# Fitting a nanobody to a surface of acids and hydrocarbons

A protein surface that mixes acidic and greasy side chains poses a chemical dilemma. Covering hydrocarbon is generally favorable, but covering a carboxylate strips away water that is costly to lose. The site considered here is such a mixture, and it lies on a largely helical face of a bacterial methylated-DNA-[protein]-cysteine S-methyltransferase DNA binding domain-containing protein. The binder is a nanobody of 126 residues. Nothing here is measured: all structures and effects on binding are model predictions.

Target sequence: MLDEALIYEILSVVSEIPAGCVATYGQIAALIGRPKNARVVGRVLHGSELYGDFPCHRVVNHAGRLVPGWDAQSALLAEEGVPFRDERHVALSRCQWTP

Starting nanobody: EVQLVESGGGLVQAGGSLRLFCAASGFPVRILRMAWLRQAPGKRREWVADITFLGRTEYADSVKDRFTISRDNAKNTVSLQMNSLKPEDTAIYFCARLPPFNSADPEERQAAVDYWGQGTQVTVSS

The two are predicted to dock like this:
Amino acid sequence: MLDEALIYEILSVVSEIPAGCVATYGQIAALIGRPKNARVVGRVLHGSELYGDFPCHRVVNHAGRLVPGWDAQSALLAEEGVPFRDERHVALSRCQWTP
Amino acid sequence: EVQLVESGGGLVQAGGSLRLFCAASGFPVRILRMAWLRQAPGKRREWVADITFLGRTEYADSVKDRFTISRDNAKNTVSLQMNSLKPEDTAIYFCARLPPFNSADPEERQAAVDYWGQGTQVTVSS
């Protein structure tokens, strides 16, 4: 069972990601002071609907890969001007959030 | 139990300064968005300022460049430095806690508040 404080920390960081930018799971983990916990970030984002509507579409893996099985994610990012290198990967070096 | 206790209010002449404090208990102030709101006599409560987890600050246009929100994680407090005070700043000032959410709409921010303090009165005389 995940600690509510940890859930709030992760969702707080995700809510700050600007449109047109993306963050990686590892980047979010580092920003909350838990750099080895990227998998926990993914688990929290999967359940985030219980806490509200968050820009989870702006979170990608280390290679810039979109969430498998989430067909709408690419369109959401494209509407925000996020550059892509292929259908399932953003051009991370050009859009990764620098907070 | 979550509690927010405001202090530092009082009577001050126009052009003066005041610093408000919000002591939080039951949660660390660093993990959530914290806000100051105010309610003037006969008016709706309005959003004044907030500070996010990453320390980003936002202000209502009416107080921008005069008020500064800050957070002391070690003391678990949020403060509002108010400079160049005007009679229209007269209000009860409330400390508020917001759960994480993604909205720029001030009405949605105010509606999202999950805990309020009792408020502290600020009166600015001309």

Numbering runs sequentially along each chain and follows no antibody scheme. At the start, the nanobody's first binding loop, CDR1, meets target Y8 and E9. CDR2 spans target E9, S12, V13, E16, I32 and W97, while CDR3 covers target Y8, L11, S12, F54 and P55. Each trial makes substitutions in the best nanobody so far, called the parent sequence, and is judged against it.

## Trial 1

Q: What happens with I to L at position 31, F to L at position 53 and F to V at position 101?

A: The variant underperforms badly in silico and is dropped. In the parent sequence, binder I31 rests on target E9, binder F53 lies against target E9, S12, V13 and I32, and binder F101 grazes target S15 and F54. The variant cannot be placed reliably on the target, and with every loop altered, no single substitution can be blamed.

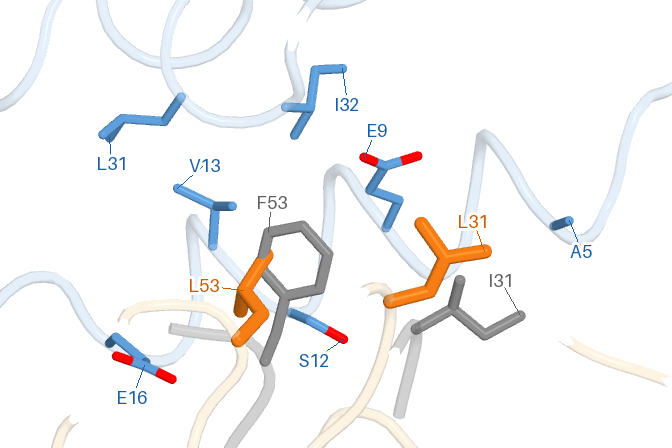
F to L at position 53 and I to L at position 31 near target E9, S12 and V13, with old side chains gray, new ones orange and target residues blue. Dashes in these pictures mark polar contacts in a single prediction; the text follows the consensus of the predictions, so the two can differ.

## Trial 2

Q: What does F to L at position 53 do alone?

A: It comes out behind in the prediction, and F53 stays. The model finds no dependable binding arrangement. Leucine is hydrophobic too, but it may lack the reach and flat face with which this CDR2 ring covers target V13 and I32.

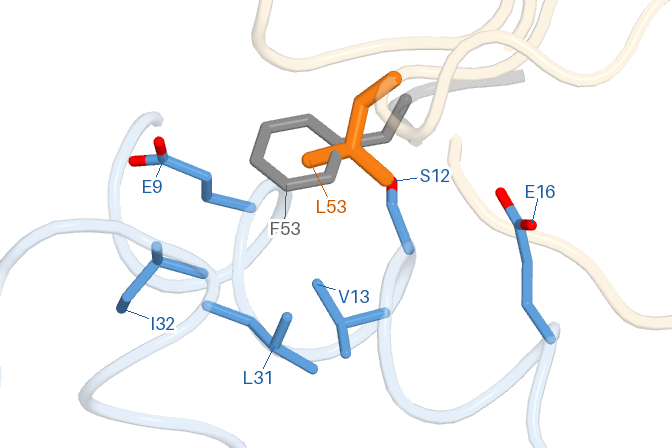
F to L at position 53, with target E9, S12, V13 and I32.

## Trial 3

Q: How does L to T at position 32 fare?

A: It is predicted to diminish binding sharply and is set aside. Binder L32, in CDR1, leans on target Y8, whereas the threonine variant has no trustworthy modelled complex. A short, polar side chain is probably a poor cover for that aromatic ring.

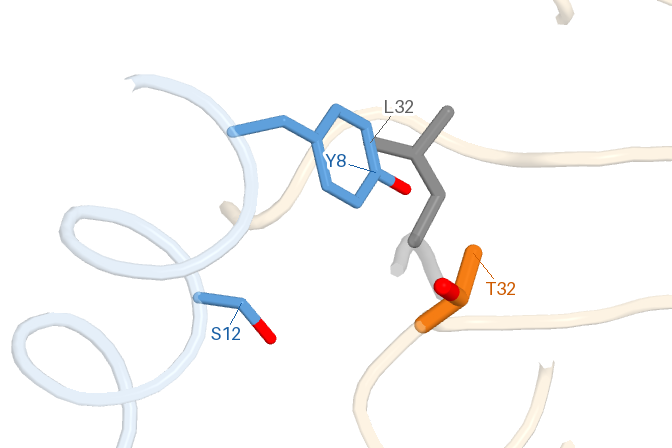
L to T at position 32, beside target Y8 and S12.

## Trial 4

Q: What follows from F to Y at position 101?

A: The prediction is essentially unchanged, so F101 remains. Either ring at this CDR3 position only brushes target S15 and F54, and the added hydroxyl finds no evident partner.

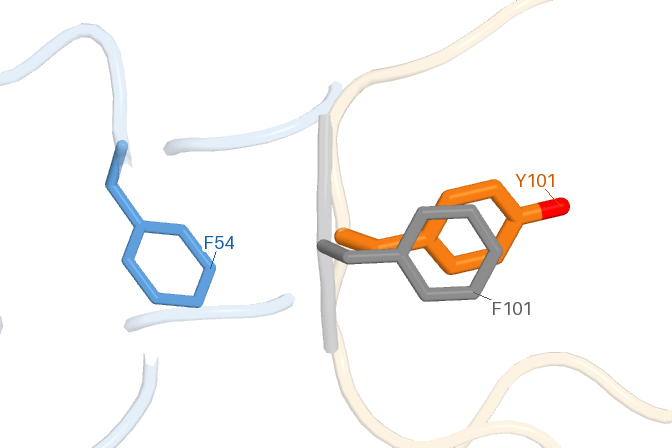
F to Y at position 101, near target F54.

## Trial 5

Q: What about F to Y at position 53?

A: Tyrosine outperforms phenylalanine in silico and enters the parent sequence. The ring still sits against target E9, S12, V13 and I32, and the residue now forms a hydrogen bond with E9. Binder I31 also gains contact with target Y8. The likely benefit is that tyrosine offers the acid a hydrogen-bond donor without sacrificing nonpolar coverage.

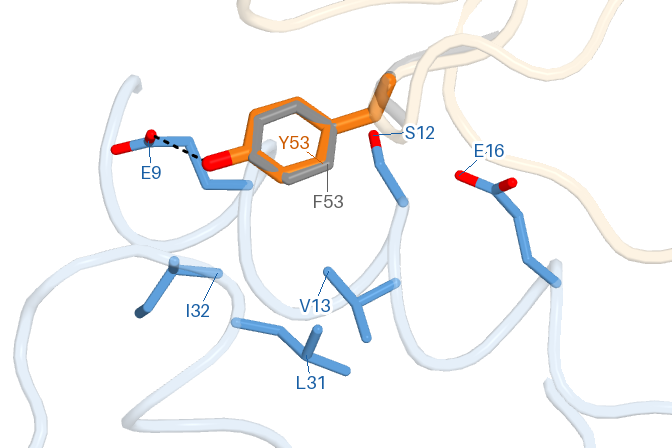
F to Y at position 53, among target E9, S12, V13 and I32.

## Trial 6

Q: What is the effect of P to R at position 99?

A: This CDR3 substitution is predicted to boost binding and is carried forward. The proline has no consistent contact with the target, and the arginine only skims target Y8. Meanwhile, binder I31 loses its contact with target Y8 and a backbone hydrogen bond to target S12. These contacts do not explain the gain, though a positive charge may suit the acidic surface.

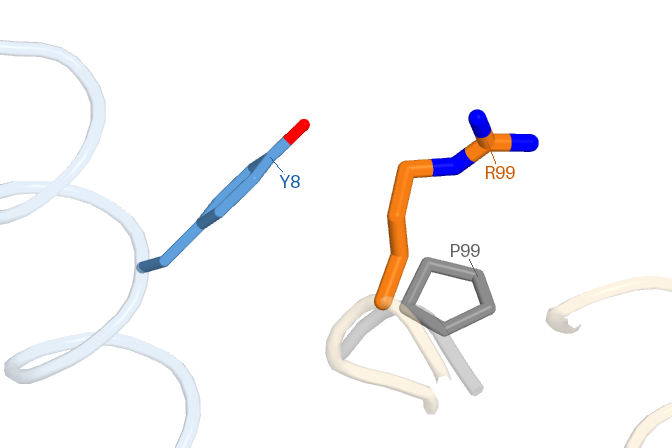
P to R at position 99, near target Y8.

## Trial 7

Q: How does L to F at position 32 compare?

A: The two come out about level in silico, and L32 is retained. Both press against target Y8. Set beside the threonine result, this suggests that the position needs a sizeable nonpolar group, with no extra reward for a ring.

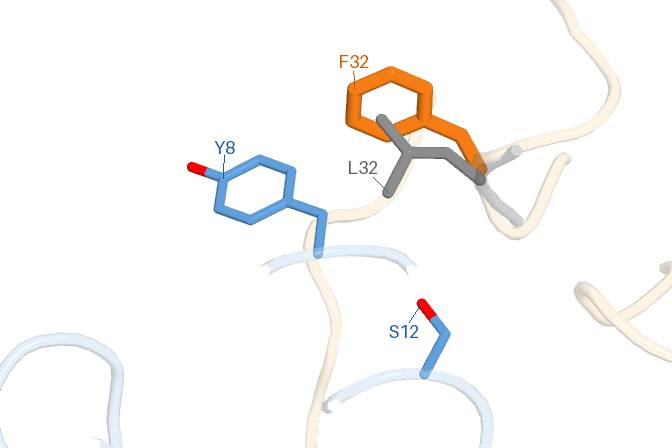
L to F at position 32, beside target Y8 and S12.

## Trial 8

Q: What comes of T to R at position 52, Y to R at position 53 and L to N at position 54?

A: The combination falls far behind in the prediction and is discarded. In the parent sequence, this CDR2 stretch hydrogen-bonds to target E9 and E16 and covers target V13, I32 and W97. Afterward, its placement is uncertain. Arginines can pair with acids, but here charge apparently cannot replace shape and nonpolar surface.

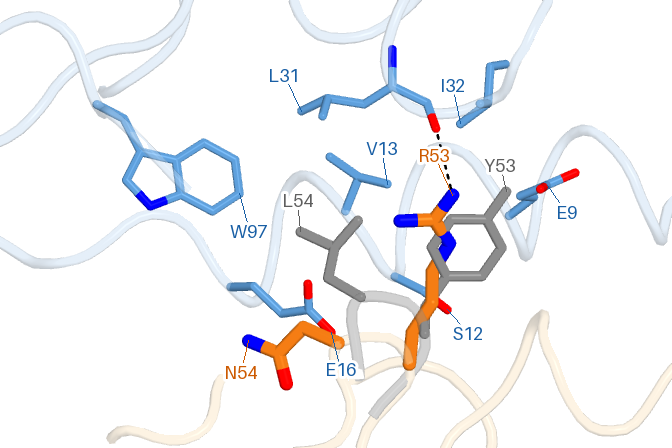
Y to R at position 53 and L to N at position 54, with target E9, E16, I32 and W97.

## Trial 9

Q: What does Y to I at position 53 do?

A: Isoleucine underperforms in silico, so Y53 stays. It still touches target E9, S12 and V13, but it neither hydrogen-bonds to E9 nor reaches target I32. Both losses plausibly follow from a shorter side chain with no hydroxyl.

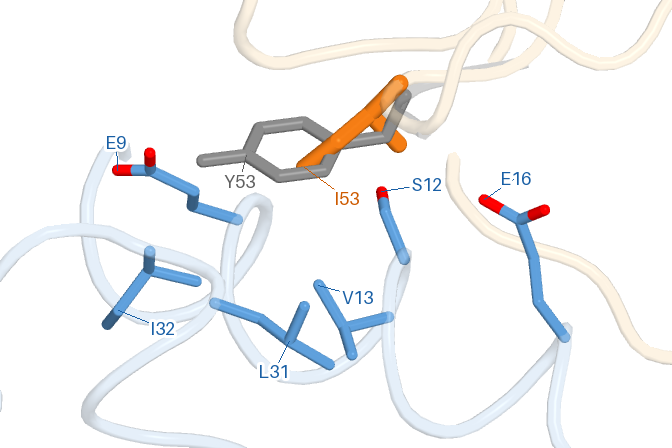
Y to I at position 53, with target E9, S12, V13 and I32.

## Trial 10

Q: How does the design respond to L to V at position 54?

A: The substitution is predicted to diminish binding greatly and is not kept. Valine preserves the backbone hydrogen bond to target E16 and still rests against that residue, but it loses target W97. Being one carbon shorter seems to cost it a valuable contact with the tryptophan.

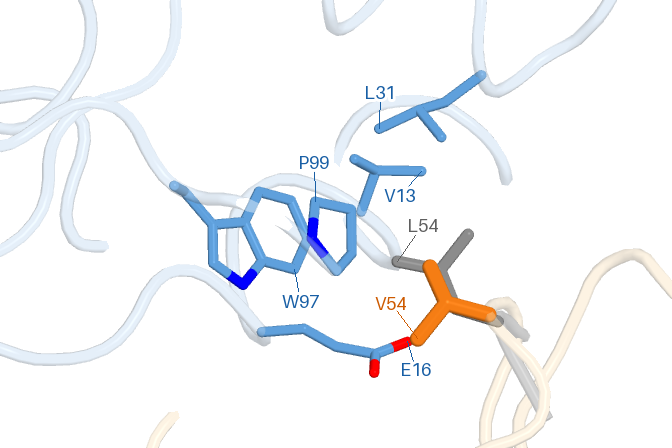
L to V at position 54, near target E16 and W97.

## Trial 11

Q: What results from I to V at position 31, L to F at position 54 and R to K at position 99?

A: The trio comes out behind in the prediction, leaving the parent sequence intact. Binder F54 keeps leucine's contacts and adds target V13, L31 and P99. Binder K99 settles against target Y8, while binder V31 holds target E9 but loses A5.

Elsewhere, binder T52 no longer nestles against target E16, binder R56 loses its salt bridge to that acid, and binder Y53 parts from target I32. The larger ring may gain its contacts by displacing its neighbors, although this trial cannot isolate its effect.

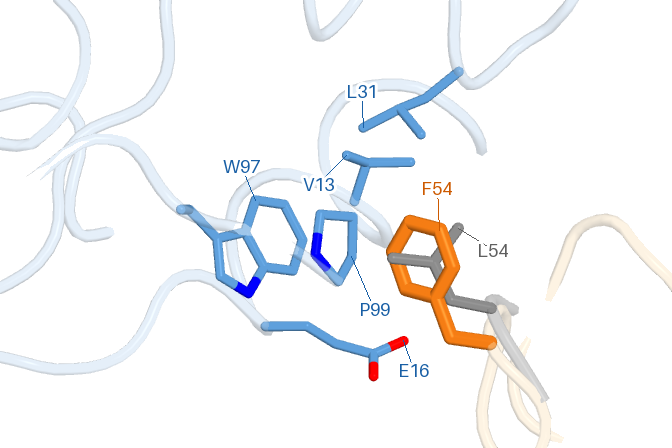
L to F at position 54, among target V13, E16, L31, W97 and P99.

## Trial 12

Q: What happens with L to G at position 54?

A: Glycine underperforms by a wide margin in silico, and L54 remains. No credible complex emerges. Removing the side chain leaves nothing to meet target W97 and may also loosen the backbone that bonds to target E16.

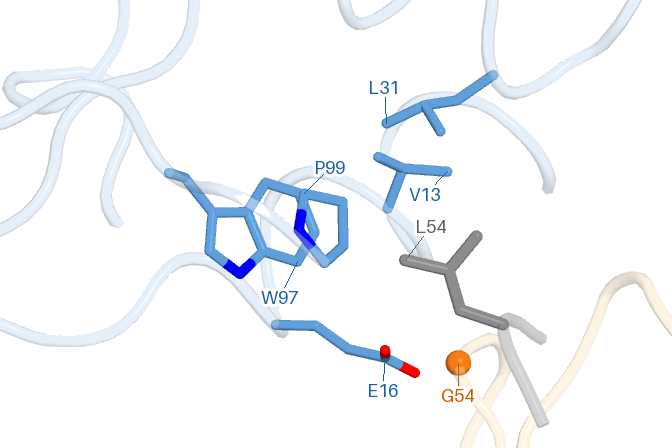
L to G at position 54, near target E16 and W97.

## Trial 13

Q: How do I to T at position 31, L to M at position 32 and R to N at position 56 fare together?

A: They come out ahead in the prediction, and all three join the parent sequence. Binder T31 stays against target E9 but gives up A5, and binder M32 maintains the nonpolar contact with target Y8. In CDR2, binder N56 makes a hydrogen bond to target E16 in place of arginine's salt bridge. A neutral partner thus appears acceptable for that acid, but the credit belongs to the group.

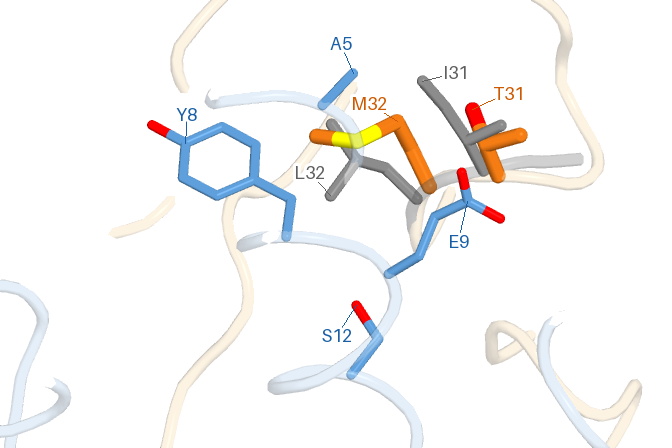
I to T at position 31 and L to M at position 32, with target A5, Y8, E9 and S12.

## Trial 14

Q: What about Y to A at position 53, N to G at position 102 and S to R at position 103?

A: This set is predicted to diminish binding severely and is rejected. Binder A53 loses tyrosine's hydrogen bonds and only faintly contacts target S12 and E16. In CDR3, G102 gives up asparagine's hydrogen bond to the backbone of target D53. Binder R103, replacing a serine that grazes target S15, lands near target R58, where like charges may repel. Any of these could contribute.

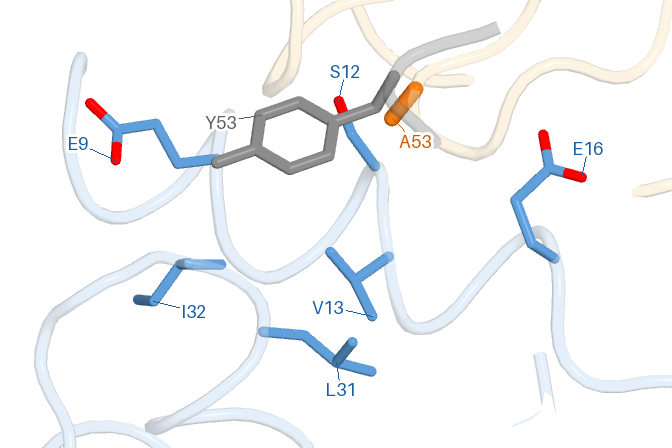
Y to A at position 53, with target E9, S12, V13 and E16.

## Trial 15

Q: What follows from V to I at position 29, T to S at position 52 and Y to L at position 53?

A: The variant comes out far behind in the prediction and is dropped. Binder position 29 has no lasting target contact either way. Binder S52 keeps the hydrogen bond to target E16 without threonine's close fit, and binder L53 retains only target S12 and V13. Binder L54 loses its backbone bond to target E16, and a new salt bridge from binder R33 to that acid evidently does not compensate.

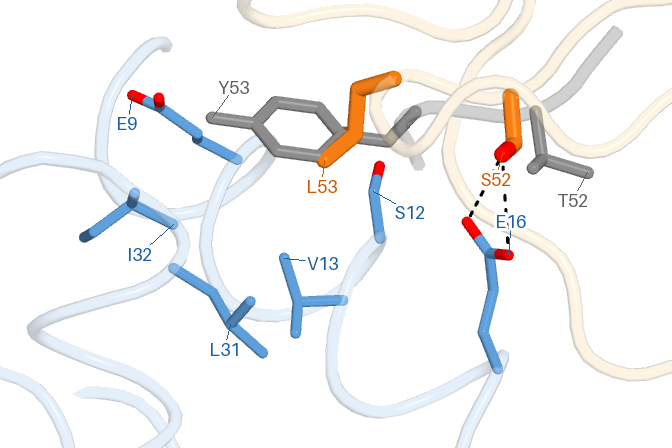
Y to L at position 53 and T to S at position 52, near target E9, S12, V13 and E16.

## Trial 16

Q: What is the effect of T to Y at position 31, Y to W at position 53 and P to F at position 100?

A: The parent sequence far outperforms this variant in silico and is retained. Its T31 and Y53 meet target E9, and its P100 fits against target Y8, L11, S12 and F54. The variant yields no reliable arrangement. Every replacement is bulkier, so crowding is a reasonable guess.

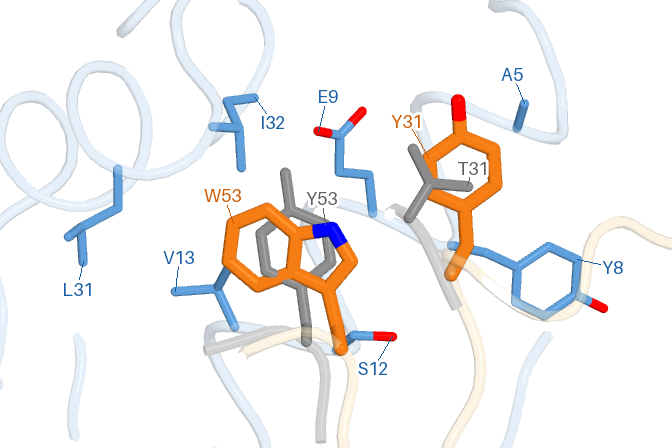
Y to W at position 53 and T to Y at position 31, with target Y8, E9, V13 and I32.

## Trial 17

Q: What comes of T to I at position 31, Y to F at position 53 and F to I at position 101?

A: Together they underperform heavily in silico, and none is kept. Binder positions 31 and 101 retain their contacts, but binder F53 loses target E9 and the backbone hydrogen bond to target E16. The nanobody also shifts on the target, and binder R99, which now rests on target Y8 in the parent sequence, loses that contact.

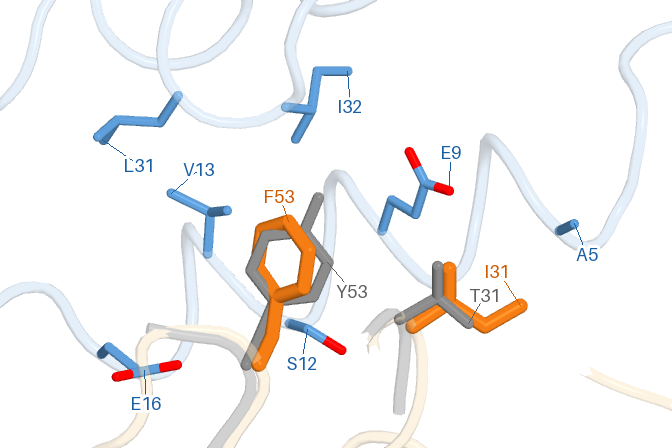
Y to F at position 53 and T to I at position 31, near target E9, S12, E16 and I32.

## Trial 18

Q: What does Y to F at position 53 do by itself?

A: It is predicted to diminish binding greatly, so Y53 stays. Phenylalanine still lies against target E9, S12, V13 and I32, but the hydrogen bond to E9 and the backbone bond to target E16 both disappear. Since only the hydroxyl is removed, that group probably both engages E9 and helps seat the loop.

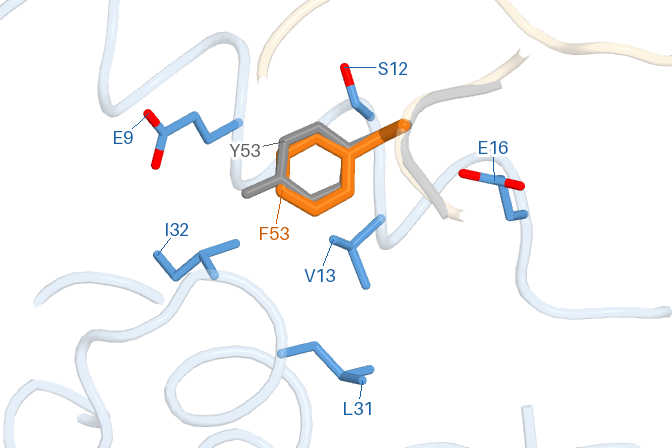
Y to F at position 53, among target E9, S12, V13, E16 and I32.

## The resulting design

The best design is the one from trial 13, which comes out far ahead of the start in the prediction and has a confidently modelled interface. It carries I to T at position 31, L to M at position 32, F to Y at position 53, R to N at position 56 and P to R at position 99.

Final nanobody: EVQLVESGGGLVQAGGSLRLFCAASGFPVRTMRMAWLRQAPGKRREWVADITYLGNTEYADSVKDRFTISRDNAKNTVSLQMNSLKPEDTAIYFCARLRPFNSADPEERQAAVDYWGQGTQVTVSS

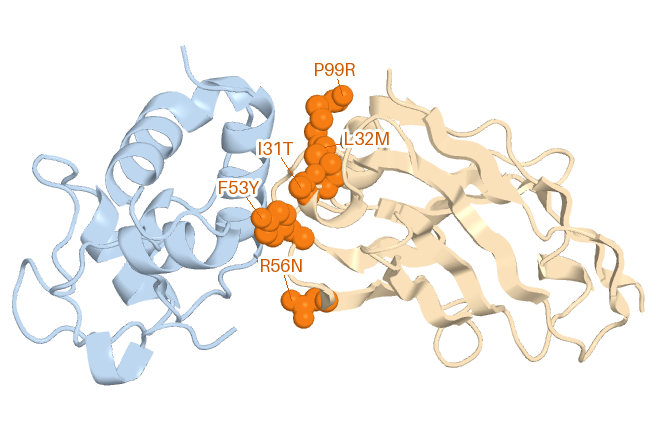
The final complex, with the target pale blue, the binder pale orange and side chains that differ from the start as orange spheres.

## What this target wants from a binder

The predictions favor an interface built around CDR2. Tyrosine at binder position 53 answers both sides of the site's chemistry, covering target V13 and I32 while hydrogen-bonding to target E9. Leucine is the preferred residue among those tried at binder position 54, where it reaches target W97. Target E16 finds hydrogen-bond partners in binder T52, N56 and the loop's backbone.

Around target Y8, the predictions favor a sizeable nonpolar side chain at binder position 32, such as leucine, methionine or phenylalanine, and arginine over proline at binder position 99. Binder T31, P100 and N102 complete the modelled interface, though none is tested alone.

The changes to avoid, by these predictions, are removing the hydroxyl or ring at binder position 53, shortening position 54 and placing a small polar residue at position 32. Adding bulk or positive charge at several interface positions at once also fares poorly, and extra contacts at one residue need not help when its neighbors lose theirs.